# A nanobody against the archaeal endonuclease VapC

The target was VapC, a tRNA(fMet)-specific endonuclease from Archaea, and the binder was a nanobody of 118 residues. All structures and outcomes described here were computed, and none rests on a measured affinity.

Target sequence: MKVLTDRAKIPRASFVFIDSNIFTYFLLRDADFFEKCSRFLKNIESGYFIGFINNIVIAETLFNFVKAEVCKNNQLKPSEFIRFVKEKPESIGEVAISDVIDVFTVSNLNLVNVPPKIIPLLKAAHRKSLLSNDAFHLLTMEYLNVKDIVTNDSDFDAIADIKIWKPGTL

Starting nanobody: QVQLQESGGGLVQAGGSLRLSCAASGTTISRYVMGWYRQAPGKERELVAGISQYGNIYYADSVKSRFTISRDNAKNTVYLQMNSLKPEDTAVYYCAALRLGRLYPDYWGQGTQVTVSS

Modelled complex:
């Protein structure tokens, strides 16, 4: 089952890969998903689930948080962000991130990056039409033998061998 | 020592309004996500509203459009404006503070009773 119904719940003691949008919803206090992501992260912290991320999840989370704050502080559309920060790079450093990165210190959240010998397996993820970051997420899951991913990203919906848990089902 | 002190609770008729205040001492709230929680008898404490130091705001579905959270860093105070109150809003309301990336509040107030009569 790739996309689970609203009534399905992640079983106790599951090993799960966590996509960046879960952390982003939590950090930005998203109106729709904050509480569900908060509860899910508490279940990681307590050991009810065992969570996995890679460095790409951290980088994506930081990018999305900084982008949201810079755009809010400067009344920008999201499409204007890159041009704006090229013109005023100091606006990046004005966003404090020390508290943001604390979310990755939650107990039972494991940072795992694939060793170089596994990189050739990206060919299989590429053939499944996953681009760069998502291909690495899938590769990390395959390396860990983790079949469950928590994400709001539809790009994984076509992947046959994984279970996808949407934030709305947390 | 950090202390949070709630005020503004009381008895109000259904449909009425109350404004809760939470004054902090021993730290500045400028570094914290400030939250209001409530606990009705026999129920678990639940998050009602939160406001980050960056101005990001969360409301529980049960209070959206009726409650407004705000912060005044200069007065070191956070507020909860509660409008269109219902009997099911009856609870002890707690102010809380946490760092943005933390899952649980670091500090709690003592609580203030809100009672909404029909």

Residues are numbered sequentially along each chain, without an antibody numbering scheme. In the starting model, the binder's CDR2 lay against target L28, R29, F34, E35, F65, E69 and K72. CDR3 formed salt bridges with target D99 and D102 and set leucines against nearby helices. Binder V33 in CDR1 rested on target R29, and framework L47 on target F34. Each trial made one substitution in the best design so far.

## CDR2 beside target E69 and K72

Trial 1, N56->Y in CDR2, was computed to be strongly unfavorable. The asparagine had packed against target L28 and R29 while hydrogen bonding to E69 and K72, whereas the variant could not be placed with confidence. A bulky ring probably could not reproduce the bonds of a compact amide.

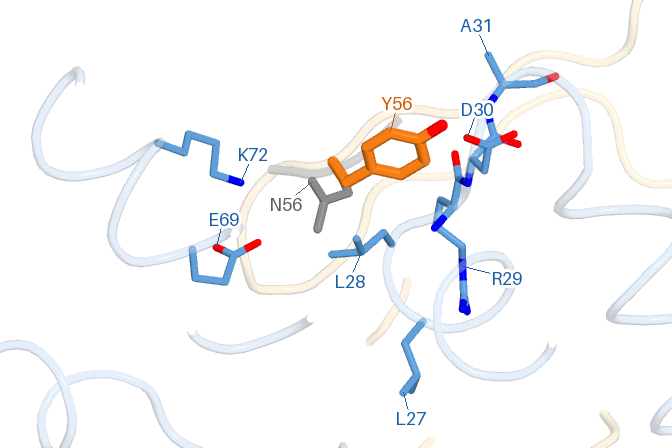
N56->Y laid onto the earlier pose near target L28, R29, E69 and K72, with the old side chain gray, the new one orange and target residues blue. Only one of the repeated predictions is pictured each time, with dashes for its possible hydrogen bonds; a bond that most other predictions lack is treated as absent in the text.

## Along CDR3

With L98->E in trial 2, the modelled interface deteriorated sharply. The leucine had only grazed target R29, and the glutamate variant found no reliable pose. So slight a contact does not explain the loss.

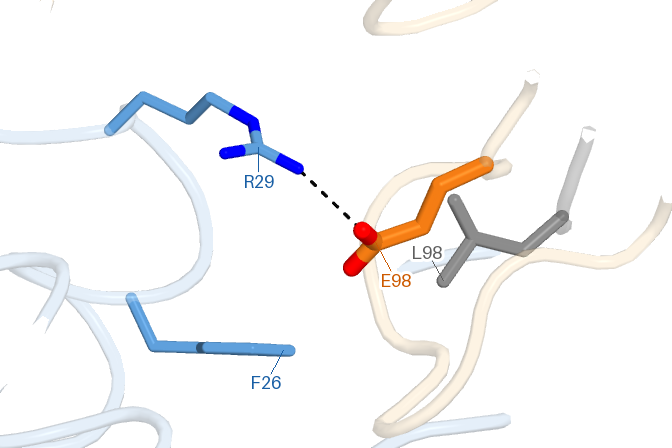
L98->E with target F26 and R29.

Trial 3 made the substitution L100->V, which was computed to be highly unfavorable. Leucine had packed against target L27 and F65; with valine, the binder's placement became uncertain. The shorter, beta-branched side chain may have fallen short of this hydrophobic patch.

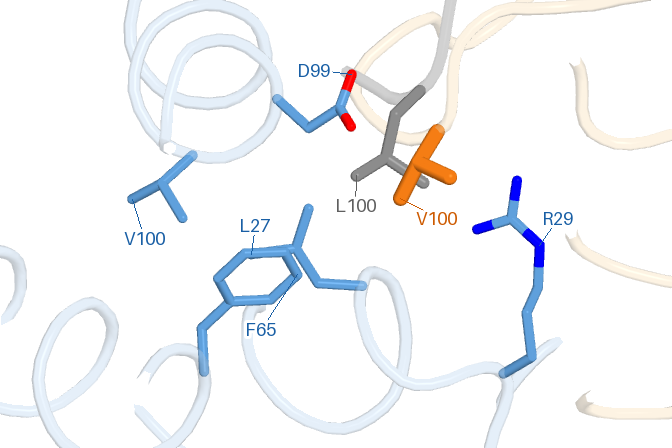
L100->V with target L27, R29, F65, D99 and V100.

In trial 4, R102->Y made the modelled interface deteriorate greatly. The arginine had formed a salt bridge with target D102, and no dependable pose emerged without it. Neutral tyrosine presumably made a poor partner for the carboxylate.

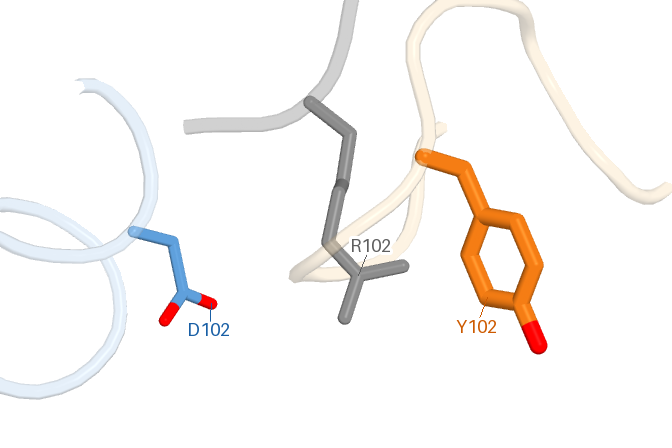
R102->Y laid onto the earlier pose beside target D102.

## CDR1 and CDR2 around the site

R31->K in CDR1, trial 5, was computed to be very unfavorable. Arginine had made only glancing contact with target D99, yet the lysine variant had no convincing pose. Lysine keeps the charge but has less reach and fewer hydrogen-bond donors, although the contacts do not establish that as the cause.

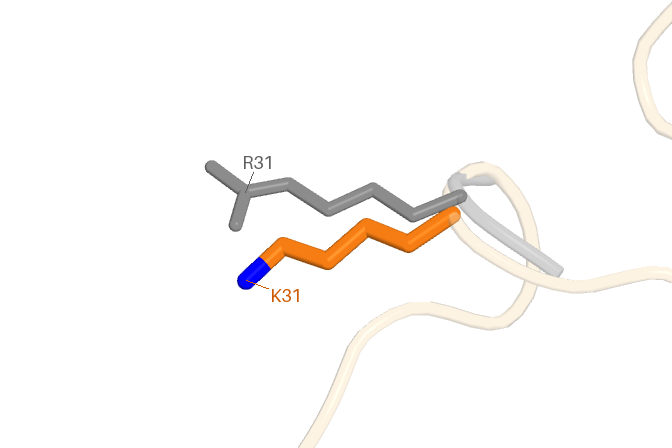
R31->K laid onto the earlier pose, with no target residue close enough to be drawn.

Trial 6 introduced Y54->L in CDR2, and the modelled interface deteriorated severely. Tyrosine had packed against target F65 and E69, hydrogen bonded to the backbone of target A96, and used its own backbone to bond with target K72. The leucine variant gave no trustworthy pose, perhaps for lack of a broad ring and a polar group.

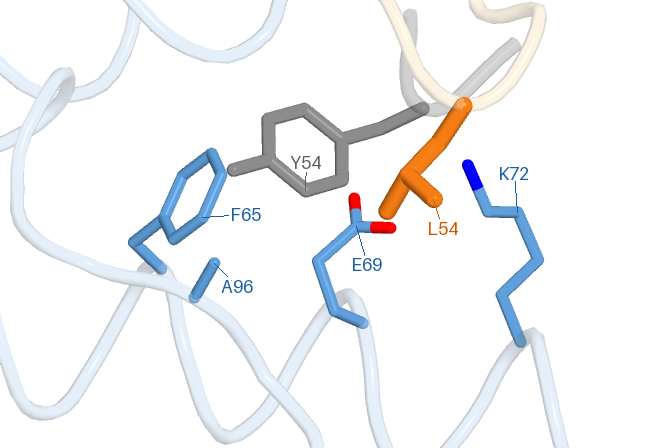
Y54->L laid onto the earlier pose among target F65, E69, K72 and A96.

## Around target R29

In trial 7, S52->T in CDR2 was computed to be favorable, and it was carried forward. Serine had made no steady contact, while threonine brushed target R29. Elsewhere, binder R31 gained a hydrogen bond to target S98 and a salt bridge with D99, and binder V33 lost its packing against target R29. The added methyl group may have steadied CDR2 and helped the neighboring loop settle.

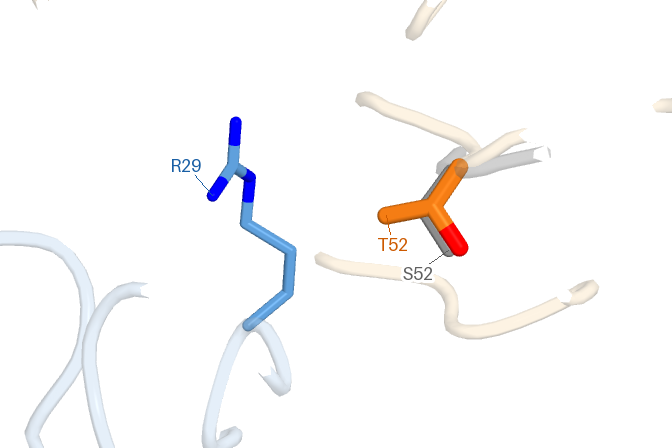
S52->T beside target R29.

Trial 8 repeated L98->E, now alongside T52, and the modelled interface improved. The best design so far thus carried both substitutions. Like leucine, glutamate barely reached target R29, so a general attraction to that positive charge is only a possible explanation. The contrast with trial 2 suggests that the benefit depended on T52, though the contacts do not show how.

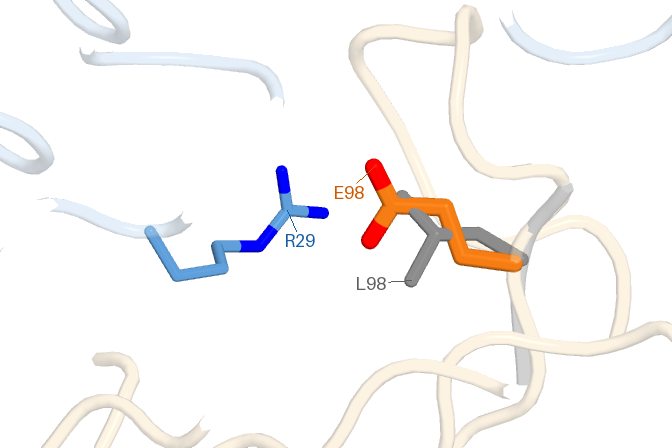
L98->E beside target R29.

## The patch around target F65

Y54->F, in trial 9, was computed to be strongly unfavorable. Phenylalanine kept the packing against target E69 and the backbone bond to K72, but lost the contacts with F65 and A96. Binder Y58 also lost a hydrogen bond to target E35, and binder L100 its packing against target V100. Removing the ring's only polar group may have loosened its seating and disturbed other contacts.

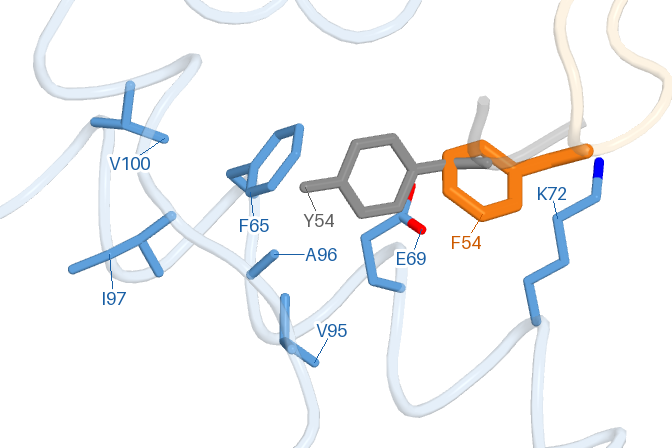
Y54->F with target F65, E69, K72, A96 and V100.

The modelled interface deteriorated with L100->M in trial 10. Leucine had packed against target L27, F65 and V100; methionine instead lay against target L28 and D99 and made a backbone hydrogen bond to R29. Binder L47 gained packing against target E35, and binder Y54 gained contacts with target E69 and K72 but left F65. Binder R31 and Q53 both lost their bonds to target D99. Together with the valine result, this suggests that the patch required leucine's shape as well as its hydrophobicity.

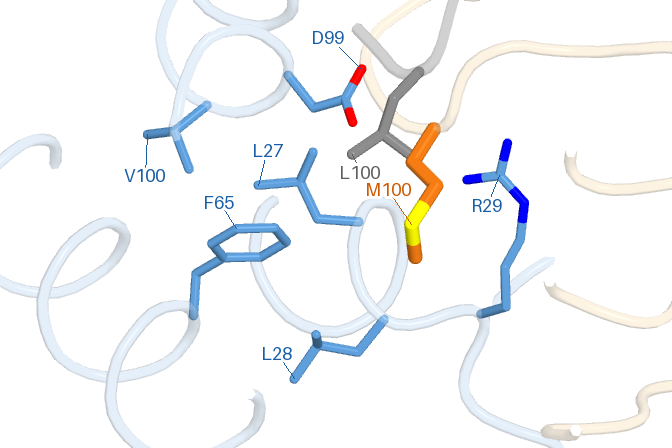
L100->M with target L27, L28, R29, F65, D99 and V100.

## CDR3 against target K42

Trial 11, Y104->G, was computed to be highly unfavorable. The tyrosine had rested on target K42, whereas glycine made no lasting contact. The pose shifted, and binder L100 lost its packing against target F65. An aromatic ring can lie along a lysine's hydrocarbon chain, and this one probably helped hold CDR3 in place.

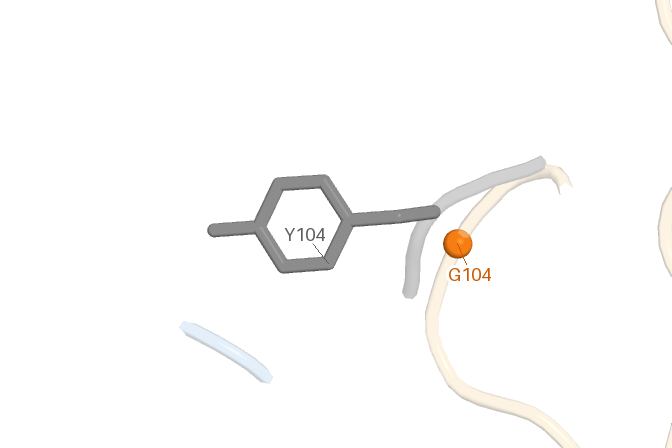
Y104->G, with the old binder laid onto the new pose and no target residue close enough to be drawn.

## The CDR2 ring at target E69

In trial 12, Y54->W left the modelled interface about as good as before, and tyrosine was retained. Tryptophan packed against target E69 and K72 but lacked tyrosine's F65 contact and hydrogen bonds. Binder L47 gained packing against target E35, while binder Y58 and the backbone of binder R99 bonded to target R29. In exchange, binder R31 and Q53 lost their bonds to target D99, and binder N56 its bond to target E69.

The bond to target A96 was therefore replaceable. Considering leucine and phenylalanine too, the position seemed to suit a large aromatic side chain with a polar group.

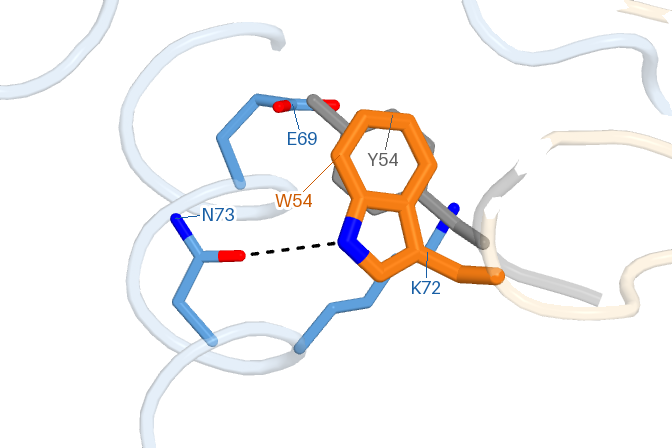
Y54->W, with the old binder laid onto the new pose, near target E69, K72 and N73.

## CDR3 against the target helices

With G101->V in trial 13, the modelled interface deteriorated sharply. Glycine had made a backbone-to-backbone hydrogen bond with target D99, and the valine variant could not be positioned reliably. So close an approach probably left no room for a branched side chain.

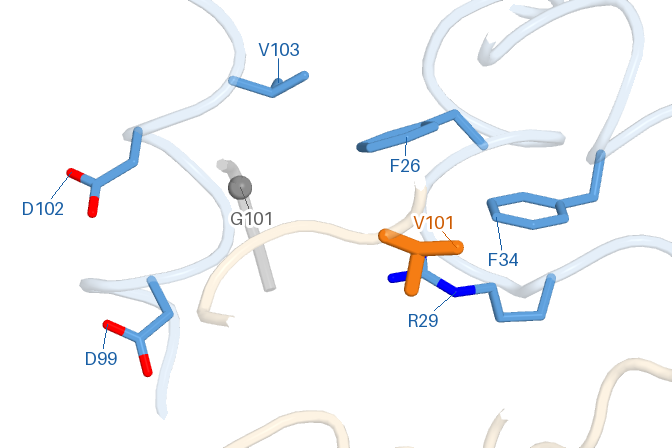
G101->V laid onto the earlier pose near target F26, R29, F34, D99, D102 and V103.

L103->M, trial 14, was computed to be very unfavorable. Leucine had nestled among target F26, L41, K42, E45 and V106, but methionine yielded no credible pose. Its flexible, unbranched chain may have filled this pocket less snugly.

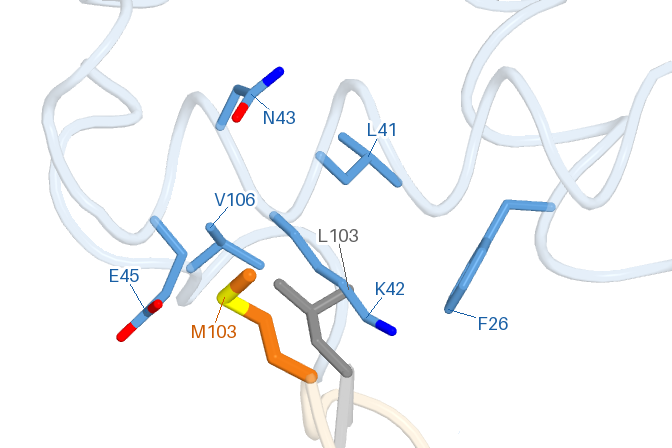
L103->M laid onto the earlier pose among target F26, L41, K42, E45 and V106.

## The start of CDR2

Trial 15 made the substitution T52->P, and the modelled interface deteriorated greatly. In the best design so far, threonine packed against target R29; with proline, the pose was undetermined. Proline restricts the backbone and lacks both an amide hydrogen and a hydroxyl, so it may have distorted CDR2.

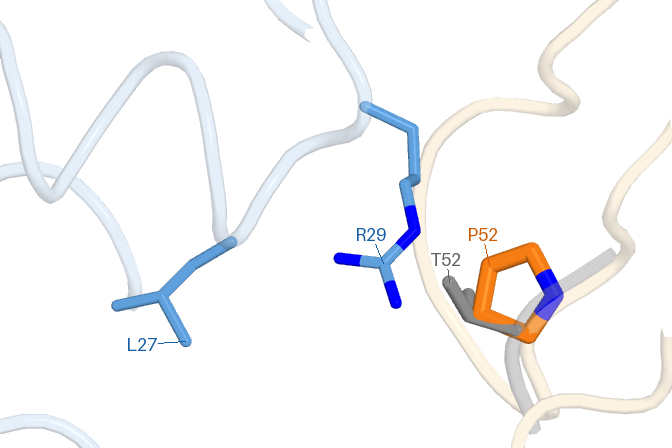
T52->P laid onto the earlier pose beside target L27 and R29.

## The pocket at target F26 and L41

In trial 16, L103->W was computed to be strongly unfavorable. Leucine's packing against target F26, L41, K42, E45 and V106 gave way to a model with no dependable placement. The indole was probably too large. As methionine had also fared badly, the pocket appeared to select for both size and shape.

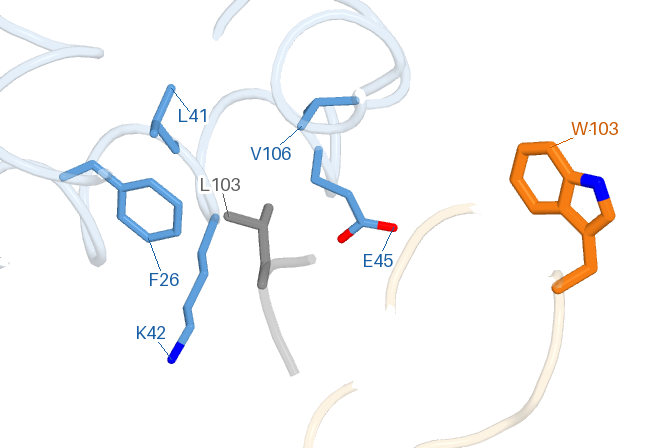
L103->W laid onto the earlier pose among target F26, L41, K42, E45 and V106.

## What the target favors

The best design overall came from trial 8 and carried S52->T and L98->E. Its modelled interface was greatly improved over the start, although the prediction was only moderately confident.

Final nanobody: QVQLQESGGGLVQAGGSLRLSCAASGTTISRYVMGWYRQAPGKERELVAGITQYGNIYYADSVKSRFTISRDNAKNTVYLQMNSLKPEDTAVYYCAAERLGRLYPDYWGQGTQVTVSS

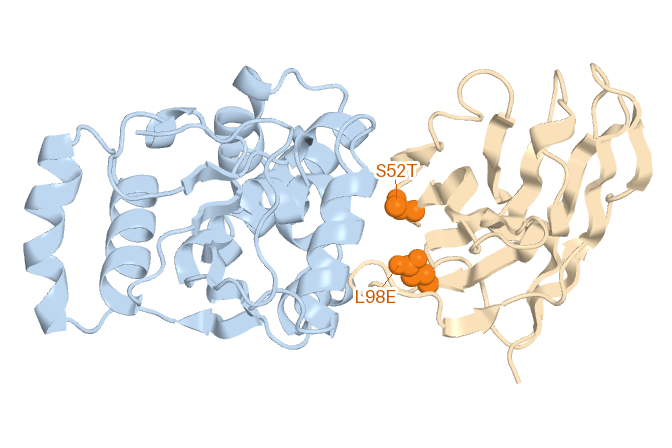
The whole final complex, with the target pale blue, the binder pale orange and the side chains that differ from the start as orange spheres.

The predictions favored a closely fitted CDR3: binder L100 against target L27, F65 and V100, binder G101 against the backbone of target D99, binder L103 in the pocket at target F26 and L41, and binder Y104 on target K42. In CDR2 they favored tyrosine or tryptophan at position 54 and the compact, polar N56 beside target E69.

Target D99 drew salt bridges from binder R31 and R99 and a hydrogen bond from binder Q53. Binder R102 was preferred to tyrosine, although its salt bridge was not among the final contacts. Near target R29, the predictions favored binder T52, with E98 helping only in its presence.

They argued against swapping the CDR3 leucines for the other hydrophobic residues tried, adding bulk at binder positions 56 or 101, removing the ring at 104, or placing proline at 52. Even the conservative R31->K and Y54->F were computed to be strongly unfavorable.